# Designing a minibinder for a LuxR-type helix-turn-helix domain

A surface that mixes oily side chains with lysines poses a chemical problem: a binder must cover the nonpolar groups closely without stranding the charges away from water. Here that surface belongs to an HTH luxR-type domain-containing protein from Chryseobacterium, possibly one domain of the full protein.

Target sequence: MEERDLLILKCLANGLQINEIALSLQKENGISVSISTIEKRLNVIRKQFGAKTLFQLGIILKKKIYFRLPS

Starting binder, 93 residues: SEEDEEEIEEVIEVVRQVLKQAEKDVDQRKKLKKKGKKLSKEELEEDAKLLEDFLADFLEFVKERKNGNEKIEKVIKRIKRKFEKIIEAIKEL

Predicted structure:
């Protein structure tokens, strides 16, 4: 999984909407990515995680990041 | 331990975000229903189940970590009650 995809997933897990993800990537990481590209990447990743919706994907990601954090 | 308490507090904030979004979604669905729109029972049942599973996972996560802290236990109980009310509200739509 590419570094850009991981950044997108972190934004989604933090509750950002797709337009907010695009802004955050530009502002925080200097990455210019269209909303359409983010939607396409999230749709592919959503299917890889077995999620029917982005809301489900967000819940799955929150569980992985926060409920099972290495510490 | 203090490390476990800090971890629980971070997770509590994430859980509050889920509650806030769920409350917003219920309010939005109530507005649509008031306008005469039909709501999908399948989607409502799926959302209710998703939140039930999320709550169960959260409660399992905190079970080993709360270690008798009365303040944290009160917060967890309040969150649990809020989840239960939102889930019920979804089912009643």
């Amino acid at each position: 999984m590419e570094e850009r995809d991981l950044l997108i997933l972190k934004c989604l897990a933090n509750g950002l909407q797709i337009n907010e993800i695009a802004l955050s990537l530009q502002k925080e990481n200097g990455i210019s990515v269209s909303i359409s590209t983010i939607e396409k990447r999230l749709n592919v990743i959503r299917k890889q995680f077995g999620a029917k919706t982005l809301f489900q994907l967000g819940i799955i990601l929150k569980k992985k990041i926060y409920f099972r954090l290495p510490s | 331990s203090e490390e476990d308490e800090e971890e629980i507090e971070e997770v509590i904030e994430v859980v509050r975000q889920v509650l806030k979004q769920a409350e917003k979604d219920v309010d939005q669905r109530k507005k649509l229903k008031k306008k005469g729109k039909k709501l999908s029972k399948e989607e409502l049942e799926e959302d209710a189940k998703l939140l039930e599973d999320f709550l169960a996972d959260f409660l399992e996560f905190v079970k080993e970590r709360k270690n008798g802290n009365e303040k944290i236990e009160k917060v967890i109980k309040r969150i649990k009650r809020k989840f239960e009310k939102i889930i019920e509200a979804i089912k009643e739509l």

All structures are models, and every effect on binding comes from calculation rather than experiment. Two binder helices face the site. Each variant makes substitutions in the best binder so far, the parent sequence, and is compared with it.

## The helix faces over target Phe67 and Ile59

What happens with Val15→Leu and Phe58→Leu? The variant is predicted to bind more weakly. In the parent, these residues reach target Phe67 from helix 1 and helix 2, respectively. The variant cannot be placed reliably, so its contacts are unknown. Lengthening one side chain while removing the other's ring may spoil their shared fit.

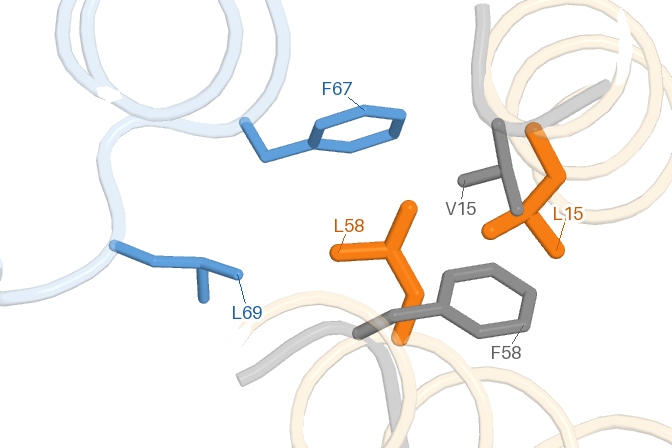
Val15→Leu and Phe58→Leu near target Phe67 and Leu69, with old side chains gray, new ones orange and target residues blue. Only one of the repeated predictions is pictured each time, with dashes for its possible hydrogen bonds; the discussion ignores those that don't recur across predictions.

How do Val18→Tyr and Phe54→Leu fare? A weaker binder is expected. Binder Val18 lies against target Ile59 and Lys62, while binder Phe54 spans target Ile59, Lys63 and Phe67. No dependable complex emerges. Tyrosine may be too bulky and leucine too small to replace them, and either could be responsible.

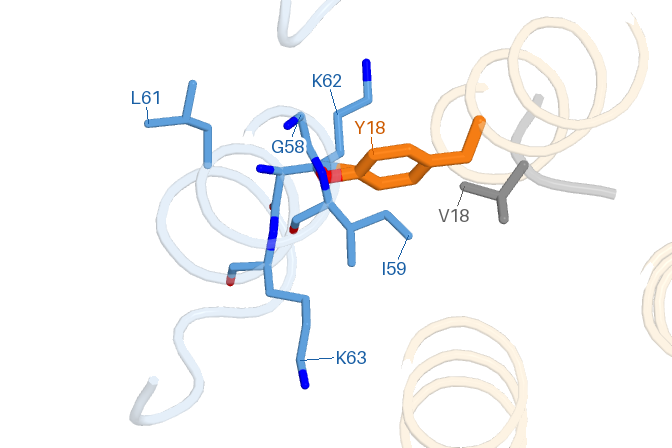
Val18→Tyr beside target Ile59, Leu61, Lys62 and Lys63.

What about Glu7→His with Val18→Ile? Predicted binding is weaker. Binder Glu7, in helix 1, only grazes target Ser71, whereas position 18 sits within the interface. Isoleucine keeps valine's branch next to the backbone and adds a carbon, perhaps in an awkward direction. With the binding arrangement uncertain, histidine cannot be excluded as the cause.

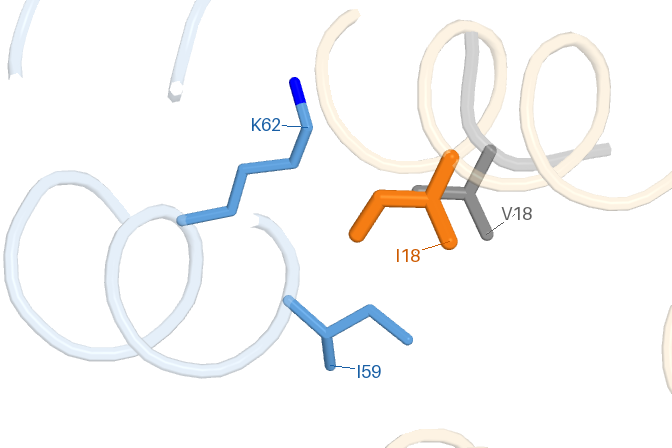
Val18→Ile beside target Ile59 and Lys62.

What follows from Val14→Ile and Phe61→Leu? This variant is expected to be a stronger binder and becomes the parent sequence. Binder Ile14, in helix 1, keeps valine's contacts with target Lys62 and Tyr66. Binder Leu61, in helix 2, still meets target Phe67. Since the partners are unchanged, the gain may reflect a closer nonpolar fit at either position.

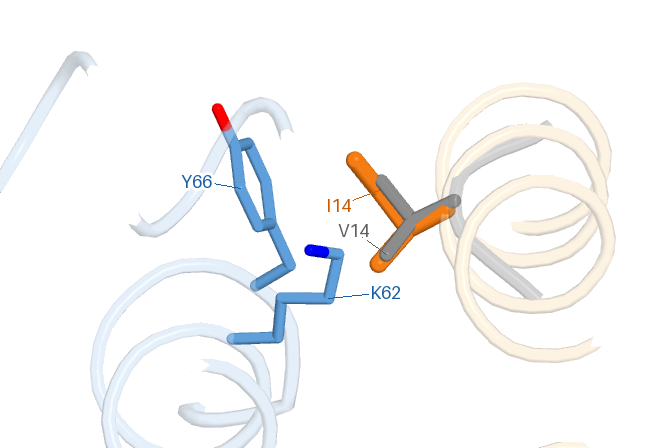
Val14→Ile beside target Lys62 and Tyr66.

## Binder position 51 and target Phe55

How does the binder respond to Leu51→Ala and Phe54→His? It is predicted to bind much more weakly. Binder Leu51, in helix 2, rests on target Phe55 and Ile59, next to the patch covered by binder Phe54. The new contacts cannot be established, but shortening one side chain and making the other polar plausibly removes much of the hydrophobic cover.

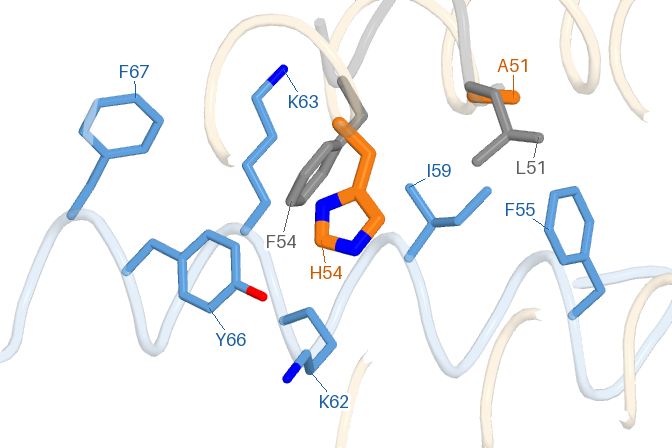
Leu51→Ala and Phe54→His near target Phe55, Ile59, Lys63 and Phe67.

What do Glu42→Leu and Leu51→Lys do? The result is expected to be a far weaker binder. Binder Glu42, in helix 2, has no persistent partner in the parent. Lysine at 51 would bring a charge toward nonpolar target Phe55 and Ile59, a likely cost, although the model gives no trustworthy placement to confirm it.

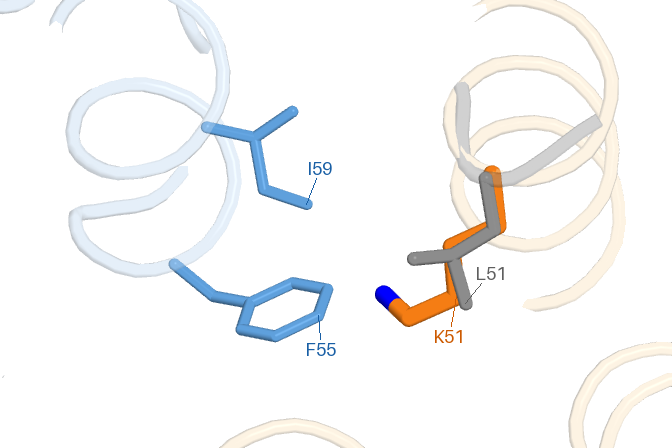
Leu51→Lys near target Phe55 and Ile59, with the variant laid onto the parent's pose.

What is the effect of Ile14→Phe with Leu51→Trp? Predicted binding falls sharply, and the position on the target is unresolved. Large rings replace aliphatic side chains against target Lys62 and Tyr66 in one place, and Phe55 and Ile59 in the other. Crowding is plausible. Smaller, charged and larger residues at binder position 51 all accompany large losses, suggesting that leucine's size and character both matter, though none is tested alone.

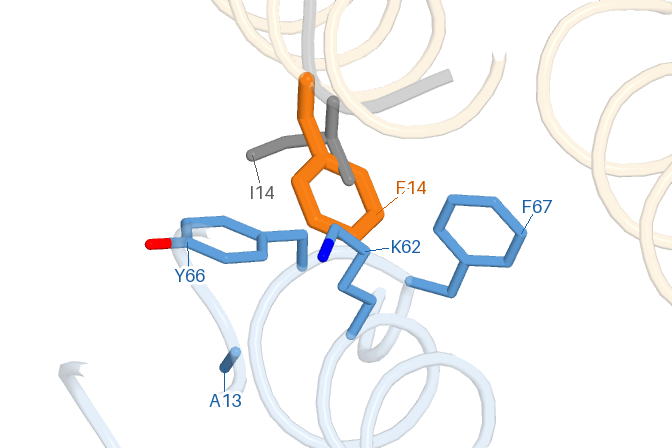
Ile14→Phe near target Lys62, Tyr66 and Phe67, with the variant laid onto the parent's pose.

## The target's lysines and nearby aromatic rings

Where do Gln17→Glu and Glu46→Trp lead? The variant is predicted to bind more weakly. In helix 1, Glu17 forms a salt bridge with target Lys62, which glutamine only brushes. In helix 2, Trp46 still touches target Lys52 but gives up glutamate's salt bridge to it. Binder Glu42 and Leu50 gain contacts with target Lys52 and Ile60, respectively. The lost charge pair may be worth more than these additions.

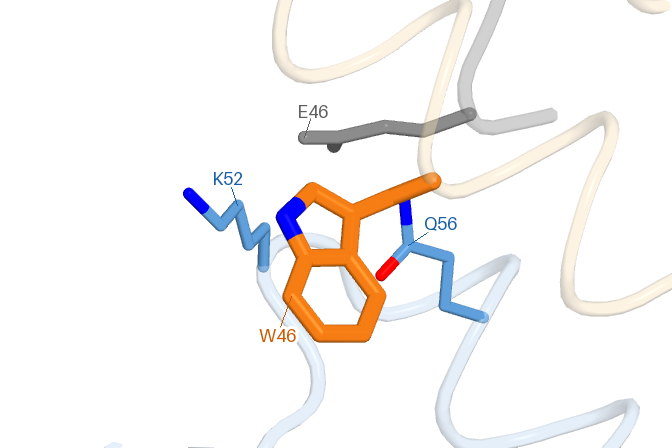
Glu46→Trp beside target Lys52 and Gln56.

How about Val15→Ile with Ala22→Gly? This is expected to be a weaker binder, and its contacts are uncertain. In the parent, these helix 1 residues touch target Phe67 and Phe55, respectively. Glycine removes a methyl group and tends to loosen helices. Isoleucine, like the earlier leucine, may be too large for binder position 15.

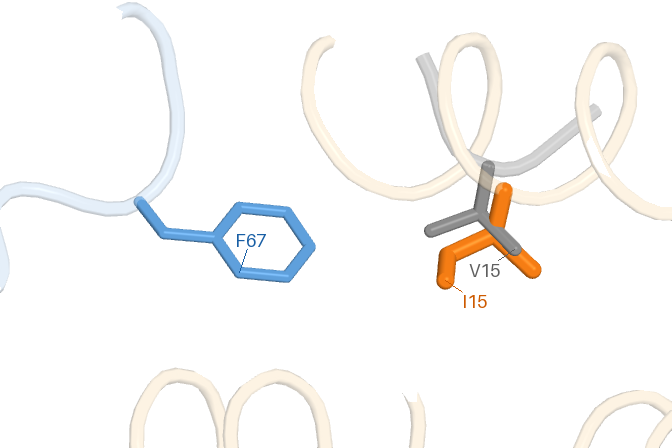
Val15→Ile beside target Phe67.

What comes of Asp25→Leu and Glu64→Ala? Tighter binding is predicted, and both substitutions enter the parent sequence. Binder Asp25, in helix 1, has no lasting contact, but leucine reaches target Phe55. Binder Gln17 also gains a hydrogen bond to target Lys62. Position 64, in helix 2, has no steady partner before or after. Extra nonpolar cover on the target ring is an attractive explanation, though alanine could help by stabilizing its helix.

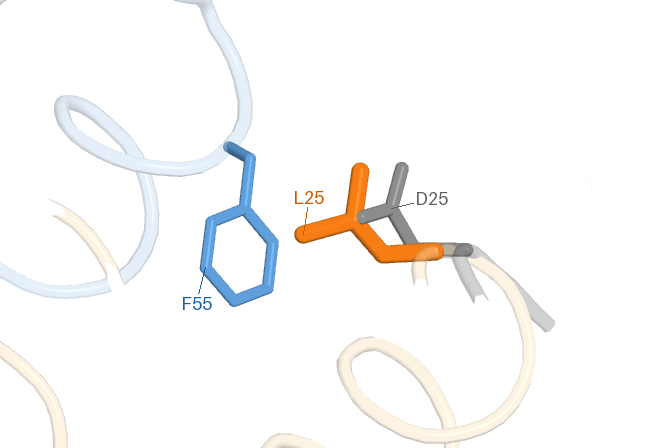
Asp25→Leu beside target Phe55.

What results from Glu43→Phe and Phe54→Ile? A much weaker binder is expected. Binder Glu43, in helix 2, skims target Thr53 and Gln56, while phenylalanine there settles against target Lys52 and Thr53. Binder Ile54 retains target Lys63 and Phe67 but loses Ile59, and binder Asp57 gains target Leu69. The loss suggests that position 54 needs phenylalanine's broad reach, consistent with the leucine and histidine variants.

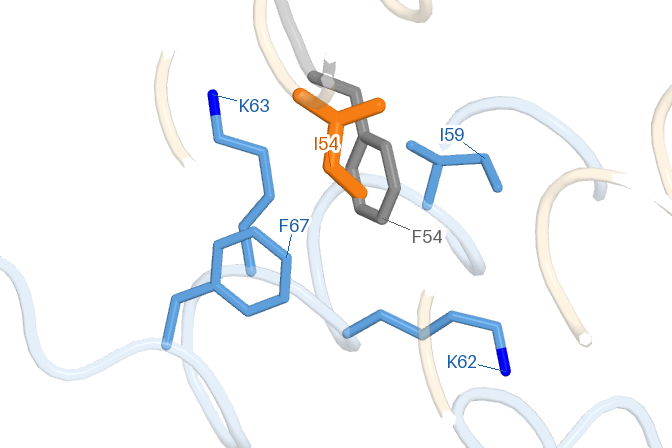
Phe54→Ile among target Ile59, Lys62, Lys63 and Phe67.

How do Glu46→Arg and Leu61→Val affect the design? It is predicted to bind more weakly. Binder Arg46 replaces the salt bridge to target Lys52 with two nearby positive charges. Binder Val61 keeps target Phe67 and adds Leu69, which binder Asp57 also reaches. Repulsion probably outweighs those additions, and the tryptophan variant likewise points to a preference for an acid at 46.

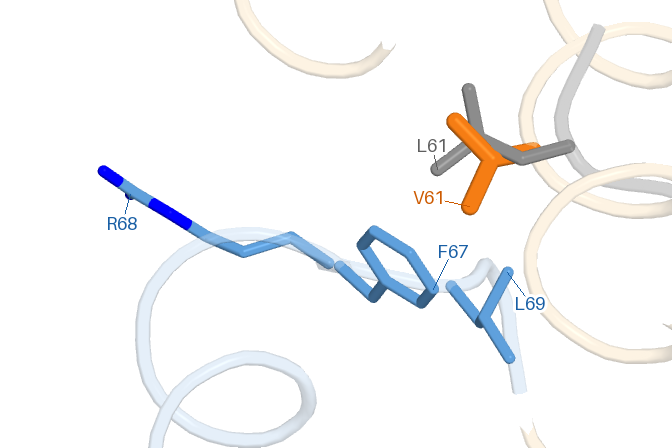
Leu61→Val near target Phe67, Arg68 and Leu69.

What changes with Ala22→Met and Asp57→Tyr? The variant is expected to be a far weaker binder, with no reliable docking arrangement. Binder Asp57, in helix 2, touches target Phe67 and forms a salt bridge with target Lys63, which neutral tyrosine cannot do. Methionine may also crowd target Phe55, where alanine fits. Either could contribute.

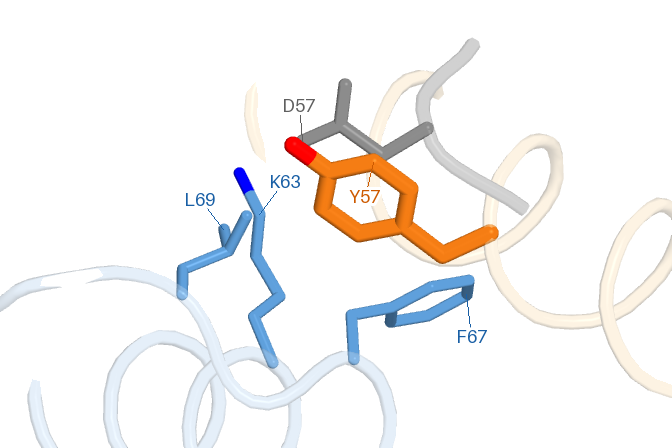
Asp57→Tyr near target Lys63, Phe67 and Leu69.

## The target's tail and the Thr53–Ile59 stretch

What does Arg65→Lys do alone? Predicted binding is about the same, and the parent sequence stays. Binder Arg65, in helix 2, donates a hydrogen bond to the backbone of target Arg68 and lies against target Pro70. Lysine keeps the charge but only grazes the proline, suggesting that the hydrogen bond adds little.

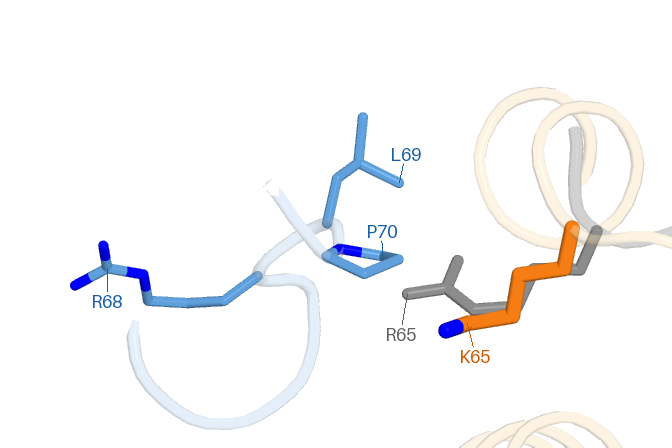
Arg65→Lys near target Arg68, Leu69 and Pro70.

And Arg65→Asn? The variant is expected to bind about as well as the parent, which is retained. The short, neutral side chain makes no steady contact with the target. Neither arginine's charge nor its reach appears important at this edge.

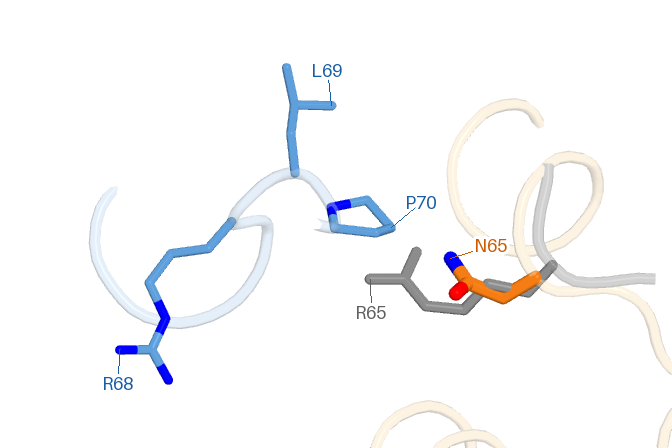
Arg65→Asn near target Arg68, Leu69 and Pro70.

What happens when Glu43→Ile accompanies Arg65→Tyr? This pair is predicted to bind more tightly and is carried forward. Binder Ile43 rests on target Thr53, which glutamate only skims, and binder Glu46 gains a hydrogen bond to target Gln56. Binder Tyr65 just brushes target Pro70. Given the tolerance at 65, nonpolar contact at 43 is the likelier source, although it is not isolated. Phenylalanine there accompanies a large loss, but that variant also lacks binder Phe54.

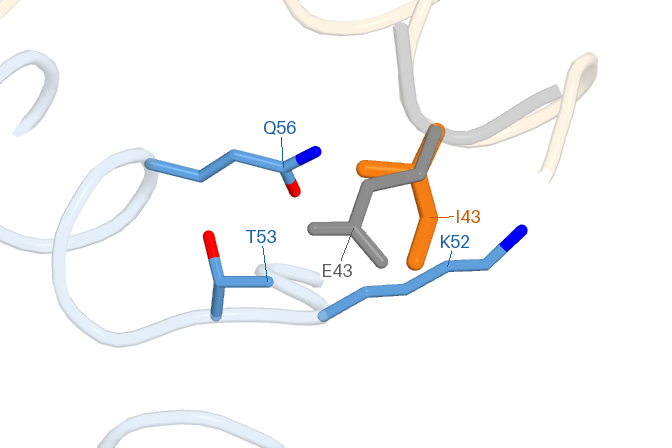
Glu43→Ile near target Lys52, Thr53 and Gln56.

How do Gln21→Asn and Tyr65→Gln compare? They are expected to make a weaker binder. Binder Asn21, in helix 1, still touches target Phe55, while binder Gln65 loses tyrosine's light contact with target Pro70. Binder Leu50 and Leu51 gain contacts with target Ile60 and Ile59, respectively. These contacts do not clearly explain the decline.

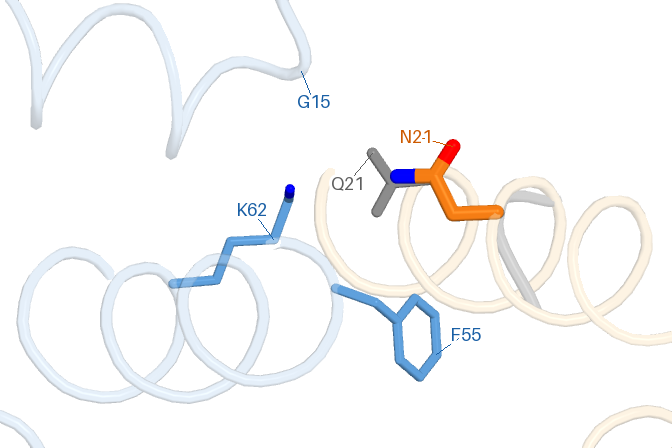
Gln21→Asn near target Gly15, Phe55 and Lys62.

What is the effect of Val18→Leu? The variant is predicted to bind more tightly and becomes the parent sequence. Leucine keeps target Ile59 and Lys62 and extends to Phe55. Binder Gln21 and Leu51 leave that ring, with Leu51 gaining target Ile59. Binder Gln17 now touches target Asn14 and hydrogen-bonds to the backbone of target Gly15. This lone substitution earns the credit. Branching farther from the backbone probably gives leucine a fit that isoleucine and bulky tyrosine lack, though both are tested in pairs on an earlier parent.

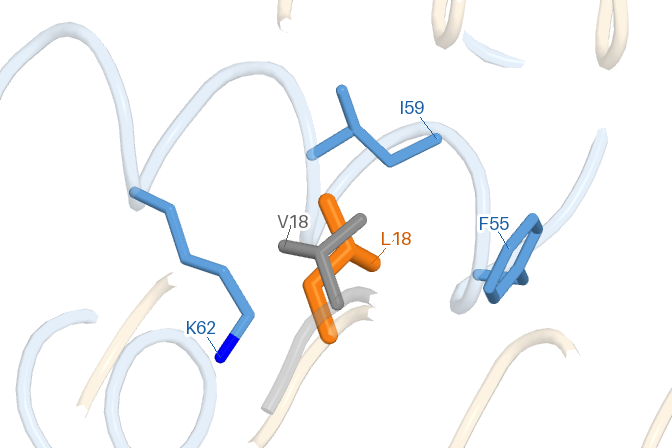
Val18→Leu beside target Phe55, Ile59 and Lys62.

## What this target wants from a binder

The best design carries Val14→Ile, Val18→Leu, Asp25→Leu, Glu43→Ile, Phe61→Leu, Glu64→Ala and Arg65→Tyr. It has a confidently modelled interface and is expected to be a far stronger binder than the starting design.

Final binder: SEEDEEEIEEVIEIVRQLLKQAEKLVDQRKKLKKKGKKLSKEILEEDAKLLEDFLADFLELVKAYKNGNEKIEKVIKRIKRKFEKIIEAIKEL

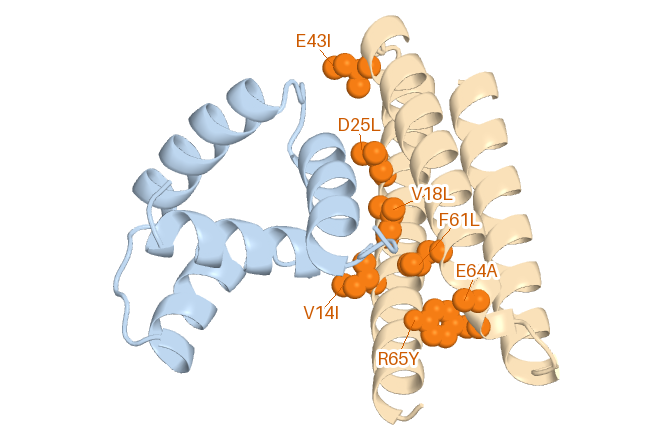
The final complex, with the target pale blue, the binder pale orange and side chains that differ from the start as orange spheres.

The predictions favor closely sized nonpolar side chains along target Phe55, Ile59, Tyr66 and Phe67. On binder helix 1, these are Ile14, Val15, Leu18, Ala22 and Leu25. On helix 2, they are Leu51, the broad ring of Phe54, Phe58 and Leu61, with Ile43 extending the cover to target Thr53.

Around that strip, the models favor acids facing lysines: binder Glu46, joined by Glu42, at target Lys52, and binder Asp57 at target Lys63. Binder Gln17 supplies hydrogen bonds, while position 65 tolerates varied side chains.

The predictions argue against new aromatic bulk at binder positions 14, 18 and 51, resizing 15 or 22, putting a charge at 51, replacing Phe54, or removing the acids at 46 and 57. Most of these preferences come from paired substitutions, so the individual case is clearest for leucine at 18.